Mutating an antibody against a DUF2087 domain

The surface our binder covers is a patchwork of helices and loops on a DUF2087 domain-containing protein, with aromatic and aliphatic side chains lying among many charged ones. The binder is an antibody Fv. Every structure and every effect on binding here comes from a predictive model, and none from the bench.

The target: MEDNKMTESEMKFRDATIRNFFDKEGRLKSIPGQKKKKLVLLEHLISKLNAENQYTEKEINAFIKQYHDDFCTIRREFIVQGFMDREDNMYRINGREMWTKWEELK

The starting design: VH: QVQLLESGGKLVKPGGSLRLSCAASGFRFAINDMIWIRQAPGKGLEWISYIDNVGNSTIYADSLMGRFTISRDNAKNSLYLQMNSLRTEDTAVYYCARRGNPFGDGGGGYDSLDHWGQGTLVTVSS VL: DIVMTQSPLSLPVTPGEPASISCRSSQSLYNYYYGNVLEWYLQKPGQSPQLLIYLVSNRASGVPDRFSGSGSGTDFTLKISRVEAEDAGVYYCMQNLNRRVTFGGGTKVEIK

Structure prediction before any mutation:
């Protein structure tokens, strides 16, 4: 139970990363090159979706495009990093146990 | 400057229908989830409905019994609430609110009800 | 739905004195990503509600430092260290754990 709580230091890193990579218009300035920061941003975008819902590819593309034009790259990263699964053109958000976790990276 | 402006509230008879609008300006409307909240005269705040930023996911308070429909048109920066089969207990001031970052940054950070409209009064009476 | 219970319902306060408002939720408001997702709103007379506090203890932009929030899990408190005339109104707590937000019943703060 307590092992799953994010530390204050981790929260500060997350918040600073998000603030640095989003502009005042709410757009993602660029996809971070550093894996740890990229995972923070991917996780943040996933947090904006409804975990109880399923999404078509068009719906996920439209969602991502509100933040960044390269929705194909971000959509692929959602799958590769375990945030989402795809079956029959439907996307669903995985339980956190499946995610590549930035907190575990050095 | 972020603004939300509700309109369409008026006197209607029980059983009637009414469509409320919420016009957004001063921010990228399509980045924010939106919520309708109402307040009956002299009463507290009651959440009514939620719609995600692209209009894909909608959720309603169980008490509405399917009588209301939330929608949005991001090209027109507008949020709507279609109210059908109106009852006297639906009499309230209706607010729209955005789920947005309390620091005013777009899609970054935690989302709260950081901006509310001024409300529009719906009166349901014979 | 998550039930939010506020106390007191009415709070007359002498200017310059402290005030404290309690909010309890029917279940834990802890979210792994954000922590406890509890917010406070003030509705001044004749106005729409405005955000005061988010994530238990963070003041929204422009909110004076006399407002402070605390708590965790199911028990939360809003404190005003020195109440001013402009603080009059109805205070609501709100849980933001999921898309189905719910409000407490409100606490009316009156300046005596």
């Amino acid at each position: 139970m307590e092992d799953n709580k994010m530390t204050e230091s981790e929260m500060k890193f997350r918040d600073a990363t998000i603030r640095n990579f989003f502009d005042k218009e709410g757009r993602l300035k660029s996809i971070p090159g550093q894996k740890k920061k990229k995972l923070v941003l991917l996780e943040h975008l996933i947090s904006k979706l409804n975990a109880e819902n399923q999404y078509t590819e068009k719906e996920i593309n439209a969602f991502i495009k509100q933040y960044h034009d390269d929705f194909c790259t971000i959509r692929r990263e959602f799958i590769v990093q375990g945030f989402m699964d795809r079956e029959d053109n439907m996307y669903r958000i995985n339980g956190r146990e499946m995610w590549t976790k930035w907190e575990e990276l050095k | 400057q972020v603004q939300l402006l509700e309109s369409g509230g008026k006197l209607v008879k029980p059983g009637g229908s009414l469509r409320l609008s919420c016009a957004a300006s001063g921010f990228r409307f399509a980045i924010n989830d939106m919520i309708w909240i109402r307040q009956a005269p002299g009463k507290g705040l009651e959440w009514i409905s939620y719609i995600d930023n692209v209009g894909n996911s909608t959720i309603y308070a169980d008490s509405l019994m399917g009588r209301f429909t939330i929608s949005r048109d991001n090209a027109k920066n507008s949020l709507y609430l279609q109210m059908n089969s109106l009852r006297t207990e639906d009499t309230a001031v209706y607010y729209c609110a955005r789920r947005g970052n309390p620091f005013g940054d777009g899609g970054g950070g935690y989302d709260s009800l950081d901006h509310w409209g001024q409300g529009t009064l719906v009166t349901v009476s014979s | 739905d998550i039930v939010m219970t506020q106390s007191p319902l009415s709070l007359p306060v002498t200017p310059g004195e402290p005030a404290s408002i309690s909010c309890r939720s029917s279940q834990s408001l802890y979210n792994y990503y954000y922590g406890n997702v509890l917010e406070w709103y003030l509705q001044k007379p004749g106005q729409s509600p405005q955000l005061l506090i988010y994530l238990v203890s963070n003041r929204a932009s422009g909110v004076p430092d006399r407002f402070s929030g605390s708590g965790s899990g199911t028990d939360f408190t809003l404190k005003i260290s020195r109440v001013e005339a402009e603080d009059a109104g109805v205070y609501y707590c709100m849980q933001n754990l999921n898309r189905r937000v719910t409000f407490g019943g409100g606490t009316k703060v009156e300046i005596k």

Antibody residues take the prefix H: or L: for the heavy or light chain, and target residues take none; numbering runs sequentially along each chain. At the outset, CDR-H1 lies by Glu25 to Arg27, CDR-H2 against Tyr55 and Glu59, and CDR-L1 around Arg14 and the N-terminus, while H:Asp111 forms a salt bridge with Lys48. At each step, a script mutates the incumbent, our best design so far.

Step 1. In the H:Gly106Arg/L:Tyr33Thr variant, the binder's predicted hold on the target is far weaker. No reliable pose emerges, so we have only the old contacts. H:Gly106, in CDR-H3, just brushes Lys24 and Gly26. L:Tyr33, in CDR-L1, rests on Arg14, Glu43 and Ser47 and hydrogen-bonds to Arg14 through its backbone. Threonine may be too short to replace that ring, or the new arginine may be repelled by Lys24.

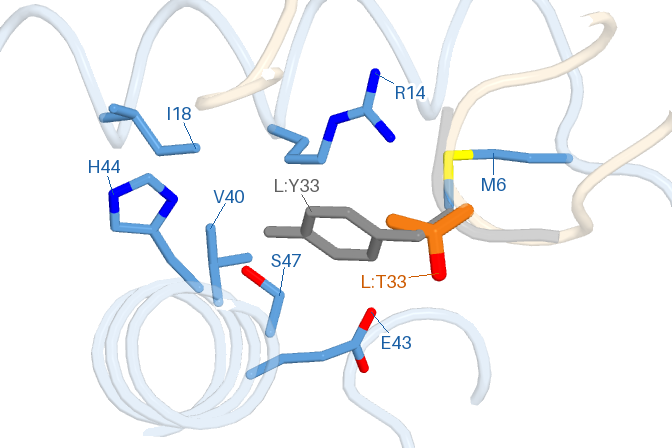
L:Tyr33Thr near Arg14, Glu43 and Ser47, with the old side chain gray, the new one orange and target residues blue. Only one of the repeated predictions is pictured each time, with dashes for its possible hydrogen bonds; only those that persist from model to model count as bonds in the text.

Step 2. Once we adopt H:Ser57Ile/H:Gly108Arg/H:Gly109Asn, the binder is expected to bind much more loosely, again without a trustworthy pose. Isoleucine cannot make the hydrogen bond that H:Ser57, in CDR-H2, offers Asn50. The two CDR-H3 glycines skim Ile18 and His44, where larger residues might crowd the loop. We cannot separate these effects.

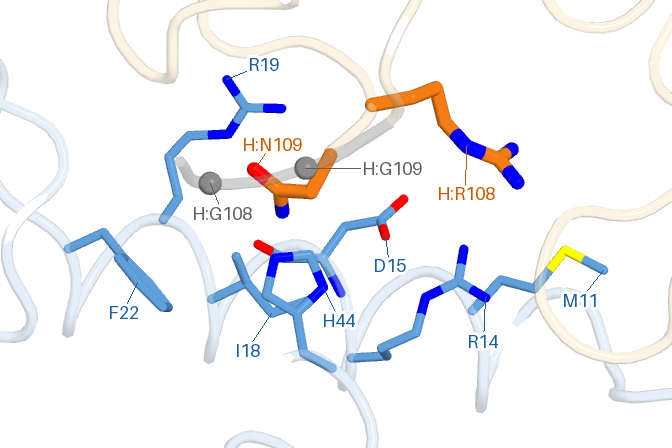
H:Gly108Arg/H:Gly109Asn laid onto the earlier design's pose, near Ile18 and His44.

Step 3. Carrying H:Asn56Val/H:Gly104Tyr/L:Tyr30Ile, the binder is predicted to bind better than the incumbent, and replaces it. H:Val56 meets Tyr55 and Glu59 just as asparagine did, with a nonpolar surface that plausibly suits the ring. H:Tyr104 hydrogen-bonds to the Lys24 backbone, where glycine had no lasting contact. L:Ile30 gives up packing on Lys5 and only grazes Asp3 and Asn4. Meanwhile H:Val54 settles on Phe63. The credit belongs to the three mutations as a set.

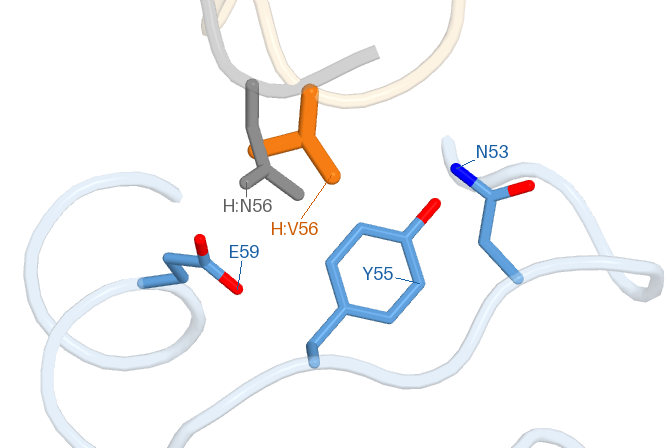
H:Asn56Val with Asn53, Tyr55 and Glu59.

Step 4. Computed affinity following H:Ile59Tyr/L:Tyr32Met turns out far lower. In CDR-H2, H:Tyr59 turns a faint contact with Asn50 into a hydrogen bond. But look at what goes in CDR-L1: L:Tyr32 lies against Asn4, Lys5, Met6 and Arg96, with hydrogen bonds to Glu103 and the Met6 backbone. Methionine keeps only the packing on Asn4, a loss that probably outweighs the new bond.

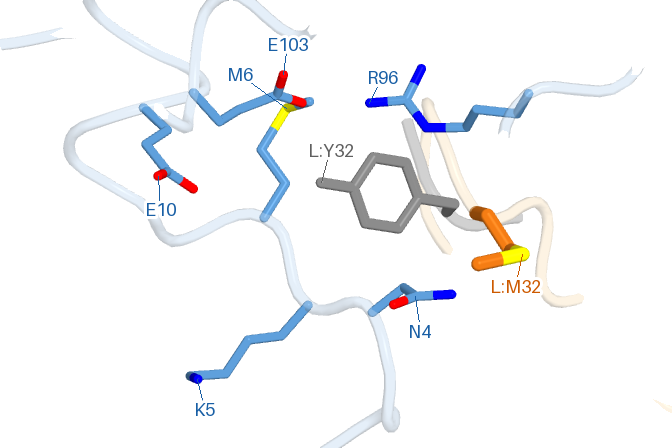
L:Tyr32Met among Asn4, Lys5, Met6, Arg96 and Glu103.

Step 5. When introduced into this binder, H:Ala30His/H:Val54Tyr/H:Gly109Leu severely impairs modelled binding, and leaves the pose uncertain. All three add bulk: at the edge of Gln66, against Phe63, and beside Ile18, His44 and Lys48, respectively. Crowding is a reasonable guess. Notice that this is the second large loss to involve H:Gly109.

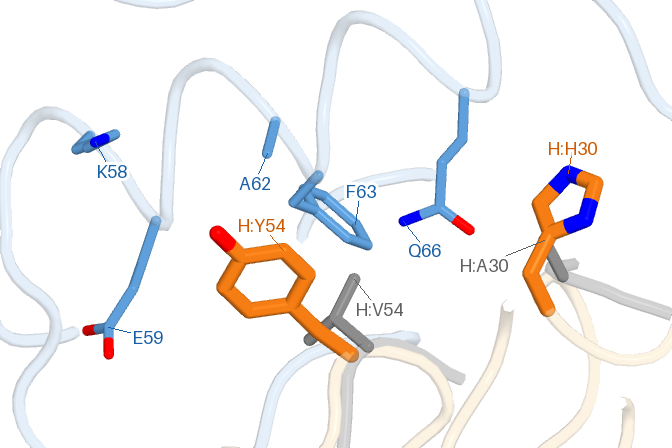
H:Val54Tyr and H:Ala30His near Phe63 and Gln66.

Step 6. Carrying H:Ile31Arg/L:Tyr32Leu, the binder is, relative to the incumbent, greatly impaired in predicted binding. We get no dependable pose. H:Ile31, in CDR-H1, sits on Tyr67, and arginine puts a charge at that nonpolar contact. Leucine, like methionine, lacks the ring and hydroxyl of L:Tyr32. Either change could be responsible.

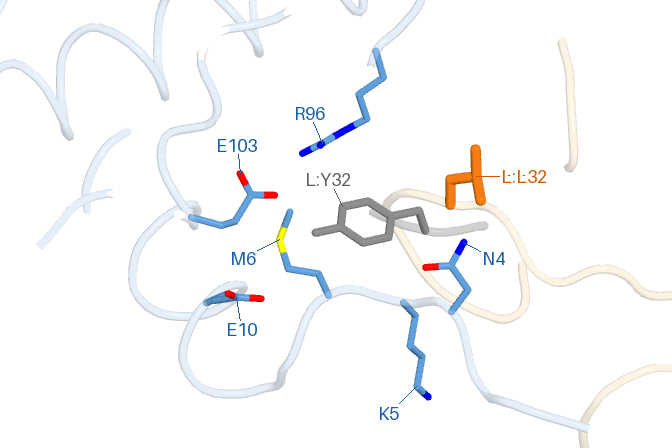
L:Tyr32Leu laid onto the earlier design's pose, near Met6, Arg96 and Glu103.

Step 7. In the H:Asp105Glu/H:Gly106Asn/H:Gly108Lys variant, the computed hold on the target is about the same, so the incumbent stays. These CDR-H3 positions make glancing contacts at most, before and after: H:Glu105 and H:Asn106 brush Arg19, and H:Lys108 brushes Asp15. Evidently neither glycine is indispensable, which shifts suspicion in step 2 toward H:Ser57 and H:Gly109.

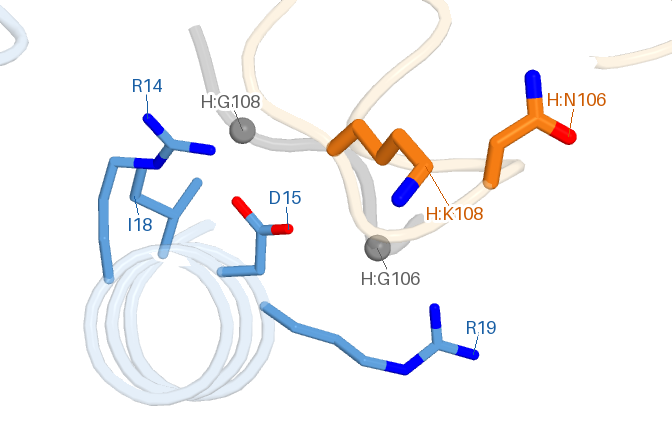
H:Gly108Lys and H:Gly106Asn near Asp15 and Arg19.

Step 8. Once H:Tyr104Gly/H:Asp105Ile is adopted, the binder is expected to bind much as before, and we keep the incumbent. The hydrogen bond to Lys24 disappears, and isoleucine only skims Arg19, Asp23 and Lys24. New bonds from H:Ser57 to Asn53 and from the H:Gly107 backbone to His44 may compensate. Or perhaps the tyrosine contributes little to the gain in step 3.

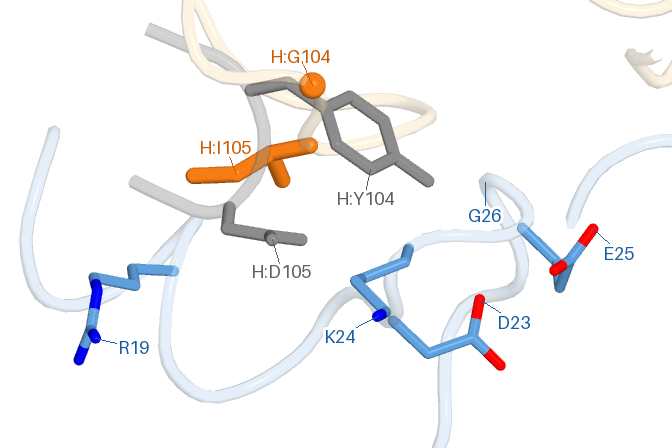
H:Tyr104Gly/H:Asp105Ile beside Arg19, Asp23 and Lys24.

Step 9. Carrying H:Tyr110Ala/L:Ile30Pro, the binder outperforms the incumbent in predicted binding, and both mutations go forward. Their own contacts do not explain this: H:Ala110, like the tyrosine, has no stable target partner, and L:Pro30 merely grazes Asn4. Elsewhere, H:Phe103 now packs on Asp15 and Ile18, and H:Ile31 on Gln66, while CDR-L1 loses some contact with Met6. A smaller side chain in CDR-H3 and a rigid proline in CDR-L1 may be reshaping their loops.

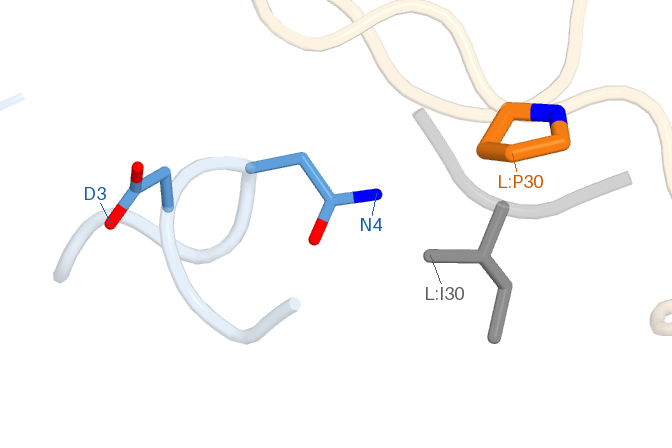
L:Ile30Pro next to Asp3 and Asn4.

Step 10. Predicted affinity following H:Asn101Leu/L:Tyr32Asp comes out far lower, with no credible pose. H:Asn101, in CDR-H3, lies lightly against the polar His44 and Lys48, unpromising company for leucine. L:Tyr32 here packs on Asp3, Asn4, Met6 and Arg96 and hydrogen-bonds to Arg96 and Glu103. Aspartate is much shorter and brings negative charge toward two acidic residues. Three replacements of this tyrosine now coincide with large losses, though none comes alone.

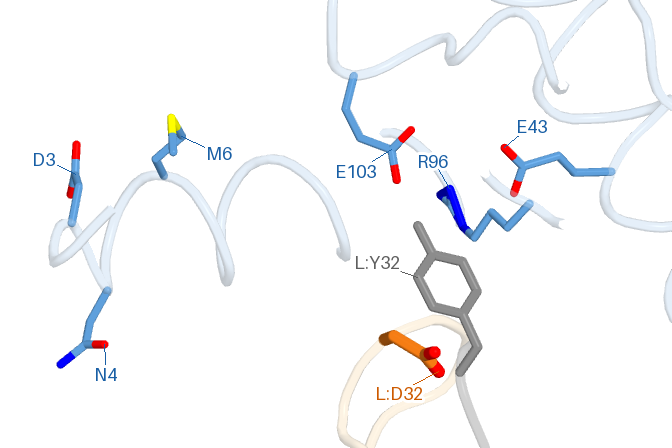
L:Tyr32Asp near Asp3, Met6, Arg96 and Glu103.

Step 11. Introduced into this binder, H:Asp52Tyr/L:Arg99Tyr sharply impairs computed binding. In CDR-H2, H:Tyr52 packs on Leu49 and Asn50, where aspartate only brushed Tyr55. In CDR-L3, however, L:Arg99 gives up its hydrogen bonds to the Lys48 and Leu49 backbone for a tyrosine bond to Glu52. Arginine is well suited to the exposed carbonyls at the end of a helix, so that trade is the likelier cause.

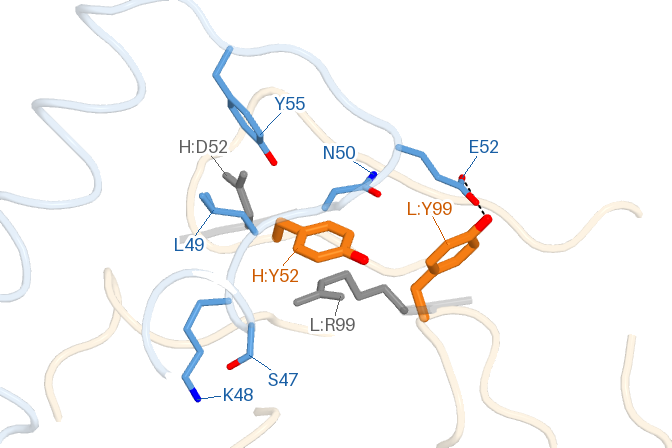
L:Arg99Tyr and H:Asp52Tyr around Lys48, Leu49, Asn50 and Glu52.

Step 12. Carrying H:Tyr104Phe/H:Ser112Ala, the binder falls far behind the incumbent in modelled binding. By now H:Tyr104 packs on Phe22, Lys24 and Gly26 and hydrogen-bonds to His44. Phenylalanine moves to Ile18 and Arg19, the pose shifts, and H:Phe103 leaves Ile18. Since glycine is tolerated in step 8, the trouble may be a misplaced ring more than a missing bond. H:Ala112, like the serine, has no persistent target contact, but could act through the shape of CDR-H3.

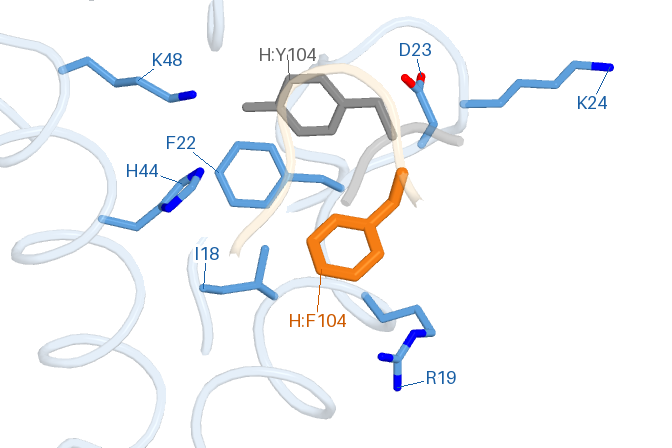
H:Tyr104Phe among Ile18, Arg19, Phe22, Lys24 and His44.

Step 13. In the H:Asn53Ile/H:Val54Ile variant, the predicted hold is stronger, and we have a new incumbent. H:Asn53 only grazed Phe63 and Gln66; isoleucine packs on both and on Tyr67. H:Ile54 keeps valine's contacts with Ala62 and Phe63 and adds Glu59. Branched nonpolar side chains appear to fit this aromatic helix face well. In CDR-H3, H:Asn101 also gains a hydrogen bond to Lys48, and H:Phe103 and H:Tyr104 close on His44.

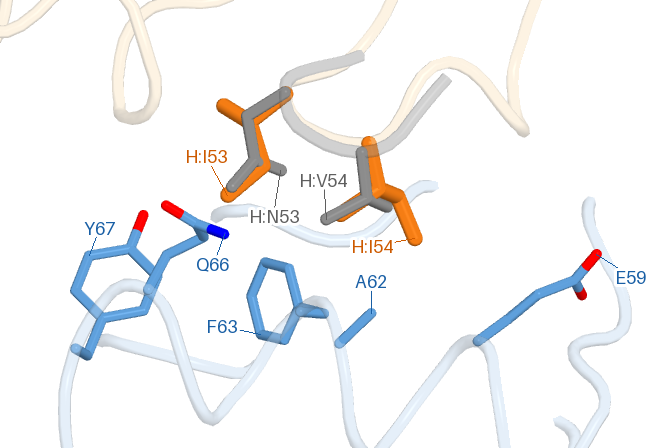
H:Val54Ile and H:Asn53Ile beside Glu59, Ala62, Phe63, Gln66 and Tyr67.

Step 14. Once H:Arg28Lys/H:Ile31Leu is adopted, the binder is expected to bind more loosely, so the incumbent stands. H:Leu31 actually packs more than isoleucine, on Gly26, Arg27, Gln66 and Tyr67. But H:Arg28, also in CDR-H1, hydrogen-bonds to the backbones of both Glu25 and Gln66, while lysine merely leans on Glu25. That bridge probably needs arginine's forked tip, despite the like charge of nearby Arg27.

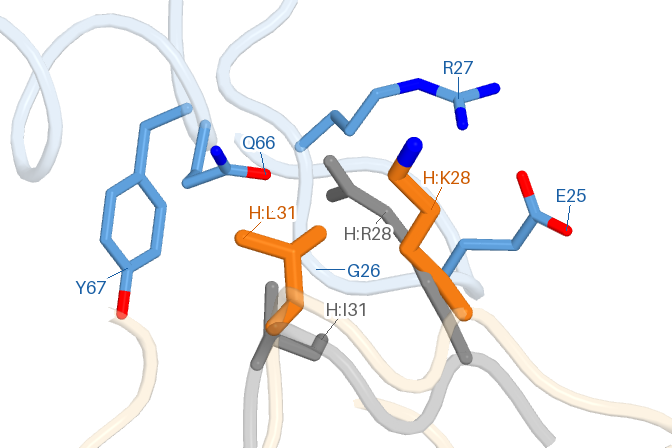
H:Ile31Leu and H:Arg28Lys near Glu25, Arg27, Gln66 and Tyr67.

The best design is therefore the one from step 13, combining H:Asn53Ile/H:Val54Ile/H:Asn56Val/H:Gly104Tyr/H:Tyr110Ala/L:Tyr30Pro. It is predicted to bind far better than the start, with a confidently modelled interface.

The final design: VH: QVQLLESGGKLVKPGGSLRLSCAASGFRFAINDMIWIRQAPGKGLEWISYIDIIGVSTIYADSLMGRFTISRDNAKNSLYLQMNSLRTEDTAVYYCARRGNPFYDGGGGADSLDHWGQGTLVTVSS VL: DIVMTQSPLSLPVTPGEPASISCRSSQSLPNYYYGNVLEWYLQKPGQSPQLLIYLVSNRASGVPDRFSGSGSGTDFTLKISRVEAEDAGVYYCMQNLNRRVTFGGGTKVEIK

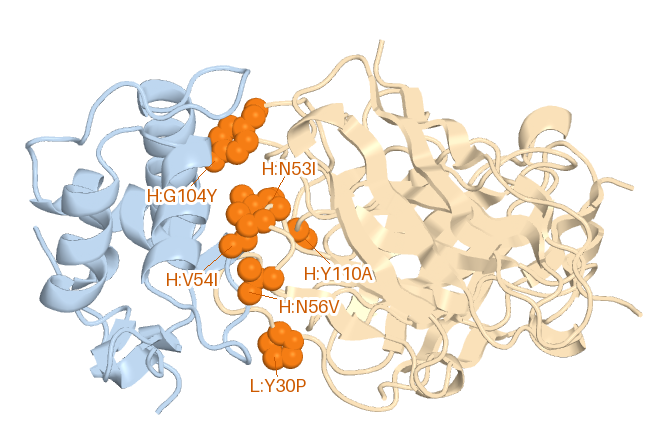
The final complex, target pale blue and binder pale orange, with side chains that differ from the start as orange spheres.

So what does this target want? Remembering that the mutations always come in groups, the predictions favor branched nonpolar residues, H:Ile53, H:Ile54 and H:Val56, along the surface from Tyr55 to Tyr67. They favor aromatics around His44: H:Phe103 by Ile18, H:Tyr104 by Phe22, and L:Tyr33 by Arg14 and Glu43, with L:Tyr32 reaching Arg96 and Trp99. They keep H:Arg28 and L:Arg99 for bonding to the target's backbone, H:Asn101 and H:Asp111 as polar partners for Lys48, and the hydroxyl of H:Ser57 for Asn50 and Asn53. They argue against replacing those arginines or the two CDR-L1 tyrosines, putting phenylalanine in place of H:Tyr104, or enlarging H:Gly109.